# Substitutions in a minibinder against a bacterial cis-CaaD-like tautomerase protein

The target is a bacterial tautomerase cis-CaaD-like domain-containing protein.

Target sequence: MPLYECQTVKGTLSERQRQSLAESITSIHTQETGAPASYVHVLFKELEAGSAFTAGQVATPAIIRGQIRAGRSQATRHAILRAITDVYMAVTGADANAVVVAVVDIPASWAMEGGHIFPEPEQAPEVA

Starting binder sequence: MTLEEKIRESFEFLVQARIALLNQIKVAERRARRRREDGDGDDDEEADAFDRRTLATMAAKLASRTDEFISALNQ

Backbone model:
Amino acid sequence: MPLYECQTVKGTLSERQRQSLAESITSIHTQETGAPASYVHVLFKELEAGSAFTAGQVATPAIIRGQIRAGRSQATRHAILRAITDVYMAVTGADANAVVVAVVDIPASWAMEGGHIFPEPEQAPEVA
Amino acid sequence: MTLEEKIRESFEFLVQARIALLNQIKVAERRARRRREDGDGDDDEEADAFDRRTLATMAAKLASRTDEFISALNQ
């Protein structure tokens, strides 16, 4: 953990774009949280054409959902959201309306990796 | 939104655009290093060009955010 899942319609991303996004999302998360890169997982899933809808119409949105350890500040969360949005746009040429980025908190004690329950993250000053 | 709030928001966007570009420079550098270690020279130029285009786009975003901040100051 953390986990970032990138869901797009088939054909939206090339292999090079996926590789670049995976590396960029990892760098963003480590920069904003201090977490080691080795714990950052990025997955790509593709939908068939016609399976995604926006405003009731067939569309090709990119949905990027992150699960991150609880206890991060709102400033940290917003920095992650903006950075991922910006790099997605830069890598793909899409505008902001083509991507949704969201994160949800997972209590550290609800996650295990390498056989170990995660420690709680250090509290940021603005959370106080 | 007040003028002070507009100035503060536009500056926050500028700072975030700078941080994003710096992160992406680190990514591009690591990717270039990995390519040289792998020894496939023919793909290096195309991959370098792709990474440079990404950086150029993010630099243009930074410039746009800078213009927005200057515009807020000139109101």

Every structure described here, and every gain, loss or lack of change in binding, is computed rather than measured.

## Step 1: T54V

Introduced into the starting binder, T54V is a large improvement for predicted binding. Thr54, on the binder's second helix, rests against the target's Ala90. Valine keeps that contact and adds the target's Val91. Replacing a hydroxyl with a methyl group preserves the branched shape, and probably suits these nonpolar neighbors better.

Elsewhere, the binder's Asn23 settles against the target's Ser27 and Ile28, hydrogen bonding to the serine. This variant becomes the baseline, the design on which further substitutions are made.

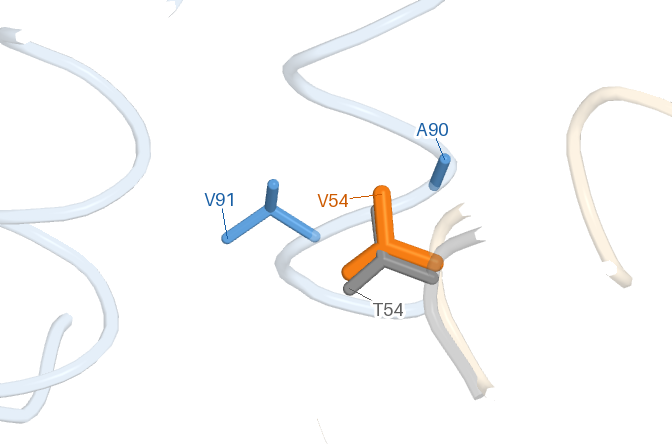
T54V beside target Ala90 and Val91, with the old side chain in gray, the new one in orange and target residues in blue. Here and below, any dashes link polar atoms that lie close in one sampled model; the text counts only contacts that most of the models share.

## Step 2: N23Y

Should the binder carry N23Y, its affinity is expected to fall sharply. At this first-helix position, tyrosine keeps contact with the target's Ile28, reaches Gln31 and Glu32, and hydrogen bonds to the glutamate. However, it gives up asparagine's hydrogen bond to target Ser27, and the binder's Phe50 loses touch with target Ser20. The site seems to prefer a compact polar group to a ring, and Asn23 stays.

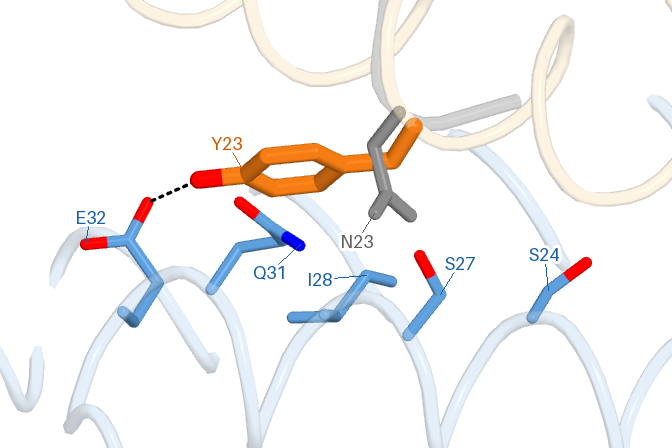
N23Y with target Ser27, Ile28, Gln31 and Glu32.

## Step 3: Q16S+I19K

The thing to know about Q16S+I19K is that it strengthens the modelled interaction. Both positions lie on the binder's first helix. Gln16 lies against the target's Arg82 and hydrogen bonds to it, whereas serine hardly reaches it. Ile19 only grazes the target's Gln31 and Glu32, whereas lysine forms a salt bridge with Glu32.

The new charge pair plausibly outweighs the lost hydrogen bond, though neither substitution is tested alone. Both join the baseline.

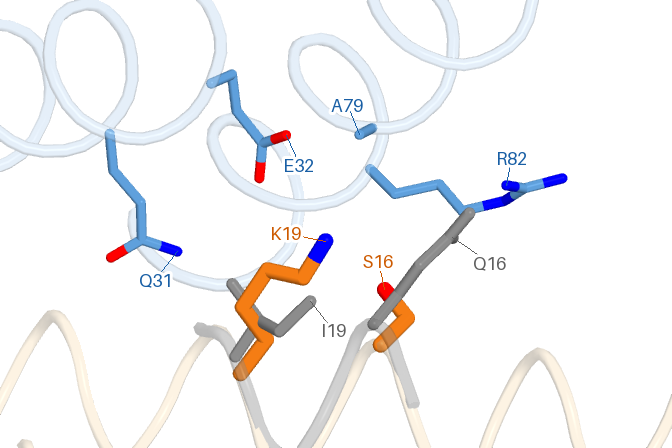
Q16S+I19K with target Gln31, Glu32, Ala79 and Arg82.

## Step 4: E46K+F50P

Variant E46K+F50P is predicted to be strongly affinity-lowering. On the baseline's second helix, Phe50 sits against the target's Arg16, Gln17 and Ser20, while Glu46 just brushes Arg16. The variant cannot be placed reliably on the target, so its contacts are unknown. Proline removes the ring and tends to disrupt helices, and lysine puts a positive charge near an arginine. Either could be costly, and neither is kept.

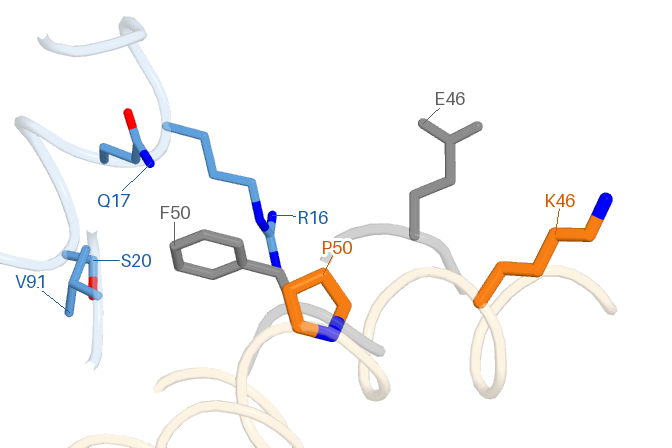
E46K+F50P with target Arg16, Gln17, Ser20 and Val91.

## Step 5: E46P+F50V

The E46P+F50V variant's computed affinity appears far lower than the baseline's. Again, no dependable bound arrangement emerges. Proline may distort the binder's second helix, and valine may be too small to cover the target surface that Phe50 covers. The two effects cannot be separated, and the baseline is unchanged.

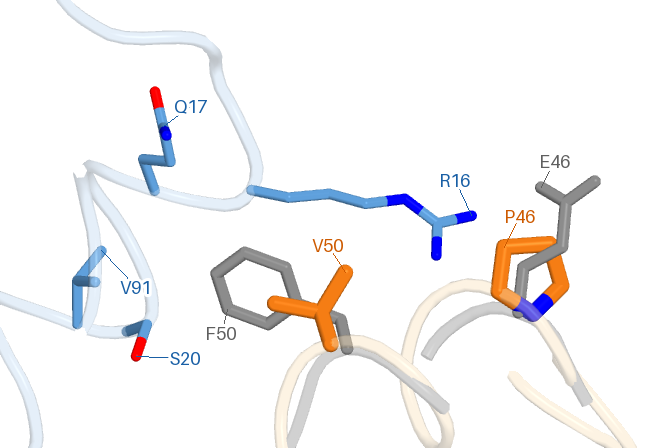
E46P+F50V with target Arg16, Gln17, Ser20 and Val91.

## Step 6: Q24M

Following Q24M, the binder is predicted to bind more weakly. Gln24, on its first helix, hydrogen bonds to the target's Ser24. Methionine has a similar length but no amide, and only skims the target's Ser20, Ser24 and Val87. It apparently sacrifices a polar contact without finding a snug nonpolar fit, so Gln24 stays.

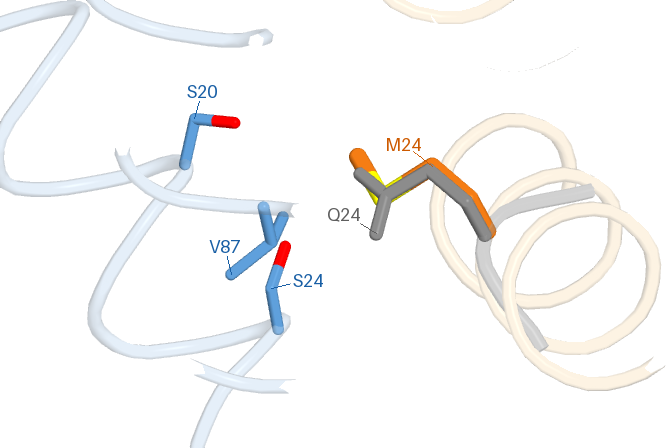
Q24M with target Ser20, Ser24 and Val87.

## Step 7: D43Q+V54M

Introduced together, D43Q+V54M is a large setback for predicted binding. The binder's Asp43 lies in a loop at the fringe of target Arg16, while its Val54 fits against target Ala90 and Val91. The variant has no trustworthy placement. A long methionine might crowd the spot that valine fills, but losing the loop's negative charge could also contribute. The pair is dropped.

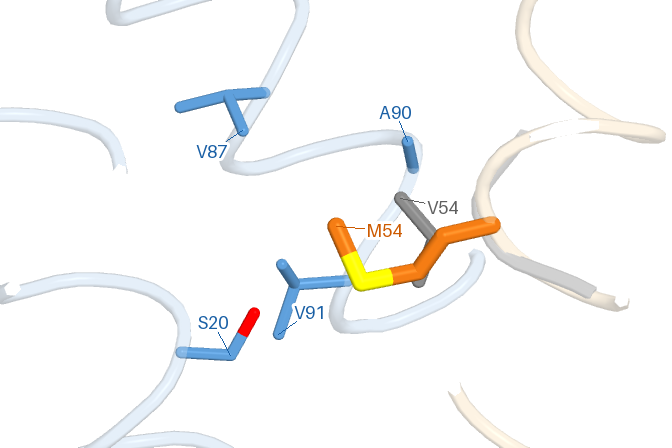
V54M with target Ser20, Val87, Ala90 and Val91.

## Step 8: F50Y

Should the binder carry F50Y, its predicted affinity drops steeply. Tyrosine adds only a hydroxyl to the ring that meets the target's Arg16, Gln17 and Ser20, yet the binder's position becomes uncertain. There may be no room for that hydroxyl, or it may be buried without a hydrogen bonding partner. Phe50 remains.

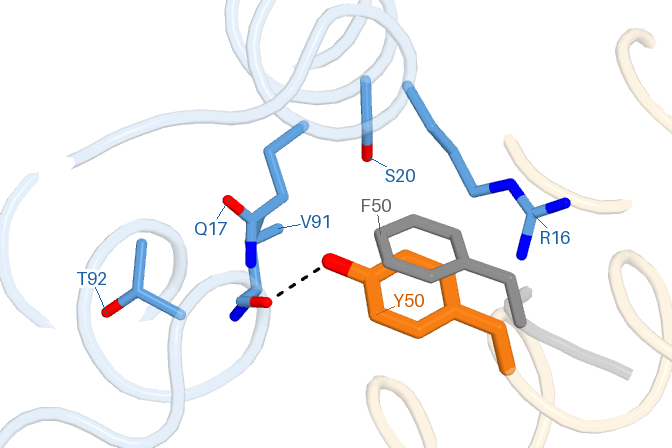
F50Y with target Arg16, Gln17, Ser20, Val91 and Thr92.

## Step 9: R31N

The main point about R31N is that it weakens the computed interaction. Arg31, on the binder's first helix, lies along the target's Ser20 and Glu23 and forms a salt bridge with the glutamate. Asparagine offers only a hydrogen bond to Glu23. Both the charge and the packing of arginine's long stem are gone, and this step cannot say which matters more. Asparagine is not carried forward.

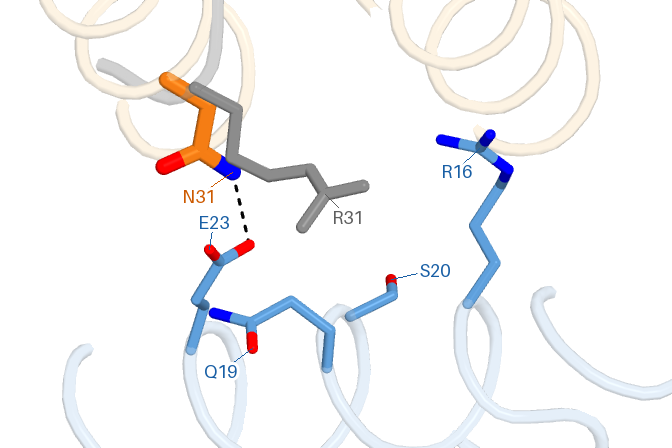
R31N with target Arg16, Gln19, Ser20 and Glu23.

## Step 10: Q24N

Variant Q24N is modelled as strongly affinity-lowering. Asparagine still hydrogen bonds to the target's Ser24, and the binder's Ser16 even gains contact with target Arg82, so the contacts do not explain the loss. Perhaps the shorter side chain makes its bond only at some cost to the overall fit. The baseline keeps Gln24.

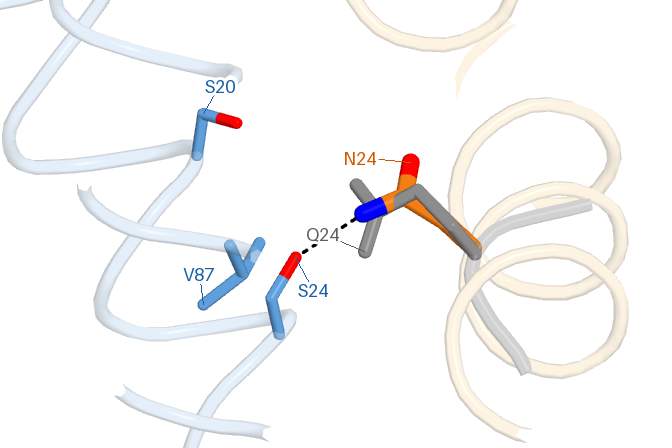
Q24N with target Ser20, Ser24 and Val87.

## Step 11: K61N

Seemingly, the K61N variant's predicted affinity is about the same as the baseline's. Lys61, on the binder's second helix, forms a salt bridge with the target's Asp86, which asparagine scarcely reaches. Water competes well for charged groups at protein surfaces, which may explain why this pair is dispensable. With nothing gained, Lys61 stays.

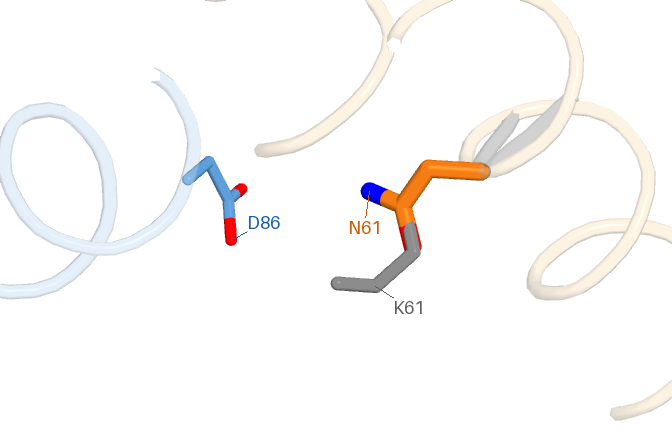
K61N with target Asp86.

## Step 12: K26Q

Following K26Q, the binder is expected to bind about as strongly as before. Lys26, on its first helix, makes only glancing contact with the target's Gln31. Glutamine forms a hydrogen bond there, and the binder's Met58 picks up contact with target Val87. The new bond may merely replace one with water, and the substitution is not kept.

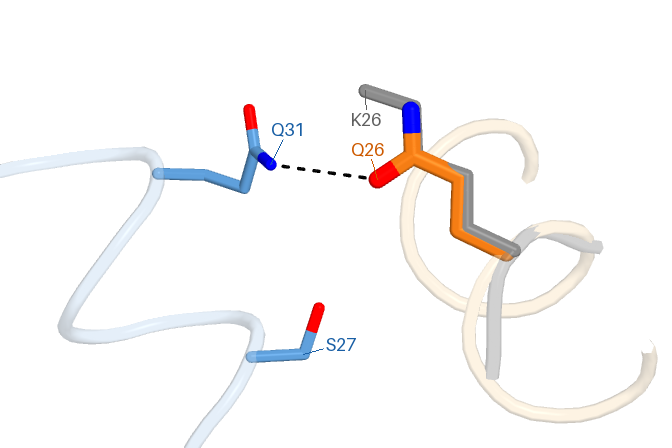
K26Q with target Ser27 and Gln31.

## Step 13: F13Y+R31F

Introduced into the baseline, F13Y+R31F is a neutral change for predicted binding. On the binder's first helix, Tyr13 leans on target Arg82, which Phe13 hardly meets. Phe31 loses arginine's salt bridge but covers the target's Gln19, Ser20 and Glu23. Meanwhile, the binder's Arg30 takes up a salt bridge with Glu23, and its Met58 meets target Val87.

Gains and losses may cancel, though the individual effects are unknown. Neither substitution is adopted.

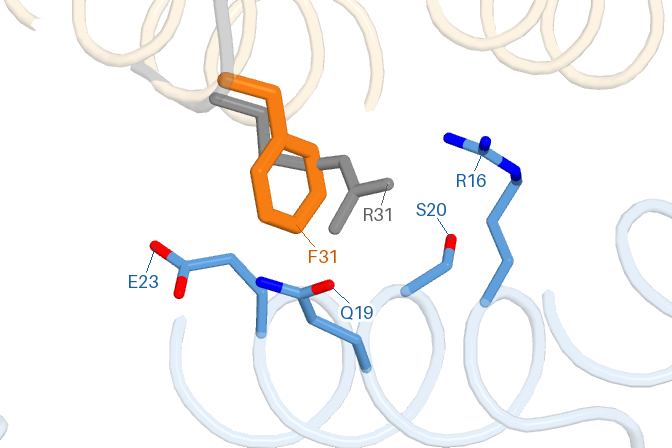
R31F with target Arg16, Gln19, Ser20 and Glu23.

## Step 14: V54N

Should the binder carry V54N, its modelled affinity falls a long way. Valine's fit against the target's Ala90 and Val91 gives way to an unreliable placement of the whole binder. A polar amide is probably a poor match for this nonpolar patch, in line with valine's advantage over threonine. Val54 stays.

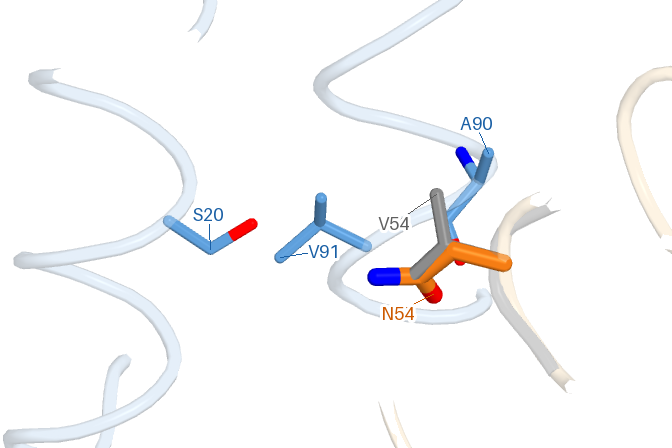
V54N, with the variant laid onto the earlier design's pose, beside target Ser20, Ala90 and Val91.

## Step 15: A47Q+F50Y

The thing to know about A47Q+F50Y is that it greatly weakens the predicted interaction. Ala47 is only just in touch with the target's Arg16, one turn from Phe50 on the binder's second helix. The variant yields no convincing complex. Since F50Y alone does the same, tyrosine is a sufficient explanation, and glutamine evidently fails to rescue it. Both are set aside.

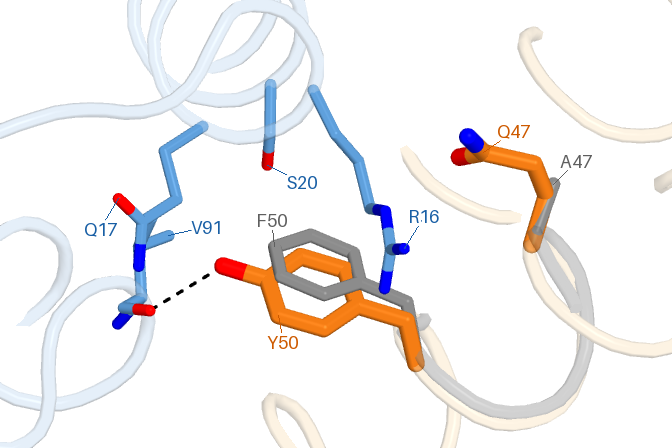
A47Q+F50Y with target Arg16, Gln17, Ser20 and Val91.

## Step 16: R31L

Variant R31L is computed to be affinity-enhancing. Leucine gives up arginine's salt bridge to target Glu23 and its contact with Ser20, and nestles against the target's Gln19 and Glu23. The binder's Arg30 also comes to lie against Glu23, while its Phe50 loses contact with target Ser20.

Glutamine and glutamate have nonpolar stems beneath their polar tips, and covering those stems may matter more here than pairing charges. That would fit the loss with small, polar asparagine and the tolerance of phenylalanine alongside F13Y. R31L enters the baseline.

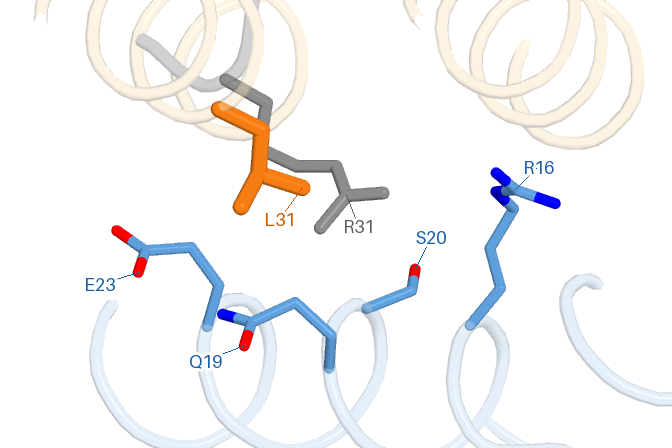
R31L with target Arg16, Gln19, Ser20 and Glu23.

## Step 17: N23F

The N23F variant's predicted affinity appears lower than the baseline's. Here the binder's Asn23 touches the target's Ser27 and Gln31 and hydrogen bonds to the serine. Phenylalanine instead lies across target Ile28, Gln31 and Glu32, and the binder's Lys19 loses its contact with Gln31. As with tyrosine, a ring seems not to make up for the bond to Ser27, so Asn23 is retained.

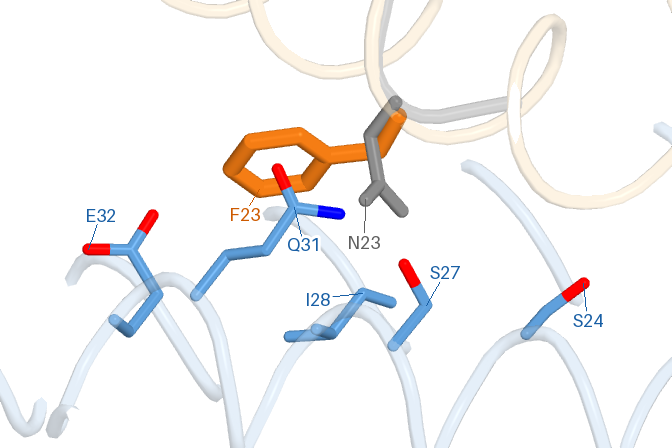
N23F with target Ser27, Ile28, Gln31 and Glu32.

## Step 18: R30K

Following R30K, the binder's modelled hold on the target is about as strong as before. At this first-helix position, both arginine and lysine lie against the target's Glu23 and form a salt bridge with it. Either long, positive side chain seems to serve, and Arg30 stays.

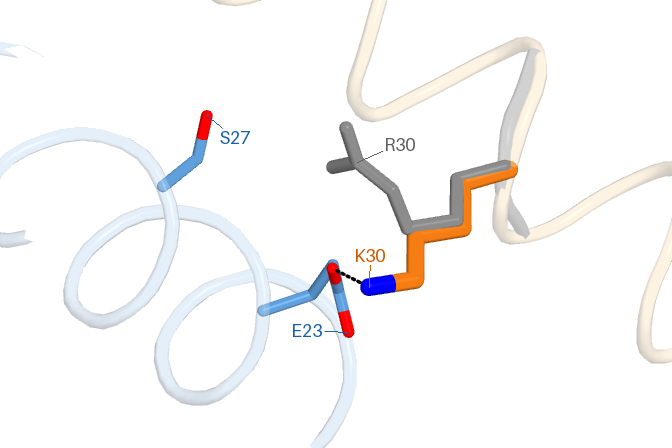
R30K with target Glu23 and Ser27.

## Step 19: D43L

Introduced into the binder's loop, D43L is a neutral change for predicted binding. Asp43 only grazes the target's Arg16, and leucine makes no lasting target contact. This tolerance suggests that V54M is the costly half of D43Q+V54M, although glutamine itself is never tested alone here. The baseline keeps Asp43.

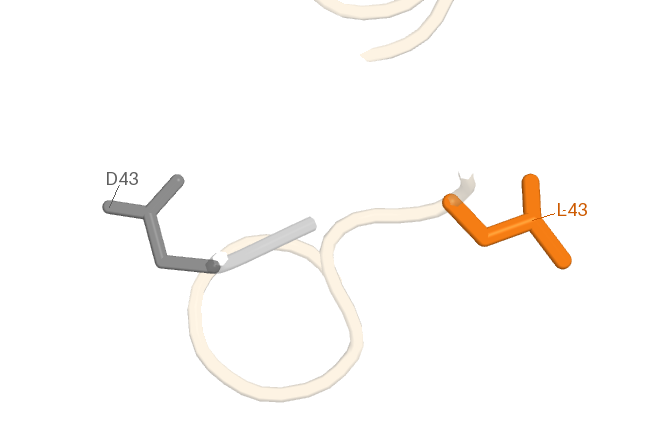
D43L, with the old binder laid onto the new pose and no target residue close enough to be drawn.

## The best design: Q16S+I19K+R31L+T54V

The best design overall is the baseline set in step 16. It is predicted to bind far better than the starting binder, and its interface is modelled with confidence.

Final binder sequence: MTLEEKIRESFEFLVSARKALLNQIKVAERLARRRREDGDGDDDEEADAFDRRVLATMAAKLASRTDEFISALNQ

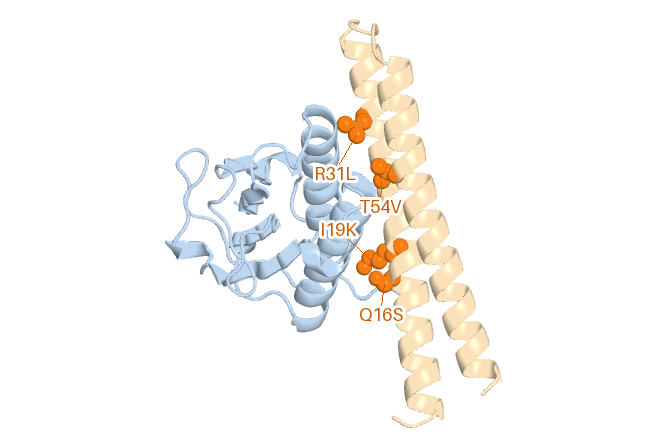
The whole final complex, with the target in pale blue, the binder in pale orange and the side chains that differ from the start as orange spheres.

## What this target wants from a binder

On the binder's second helix, the predictions favor closely fitting nonpolar side chains: Val54 against the target's Ala90 and Val91, and Phe50 against its Arg16 and Gln17. The binder's Thr57 and Met58 also meet Ala90, but are never varied.

On the first helix, they favor specific polar partners. The binder's compact Asn23 hydrogen bonds to target Ser27, and its longer Gln24 to target Ser24. Its Lys19, favored together with Ser16, pairs with target Glu32. At binder position 31, leucine does best, covering target Gln19 and Glu23 while the binder's Arg30 and Arg34 answer the glutamate's charge. The binder's Val27, also never varied, rests on target Glu23 and Ser24.

Binder positions 26, 43 and 61 tolerate the single substitutions tried, and position 30 accepts lysine. The predictions argue against polar residues, and probably long ones, at 54, tyrosine at 50, aromatic rings at 23, asparagine or methionine at 24, and asparagine at 31. Both pairs that put proline in the second helix also fare badly. Overall, they favor matching each side chain's size and polarity to its site over simply adding hydrogen bonds or salt bridges.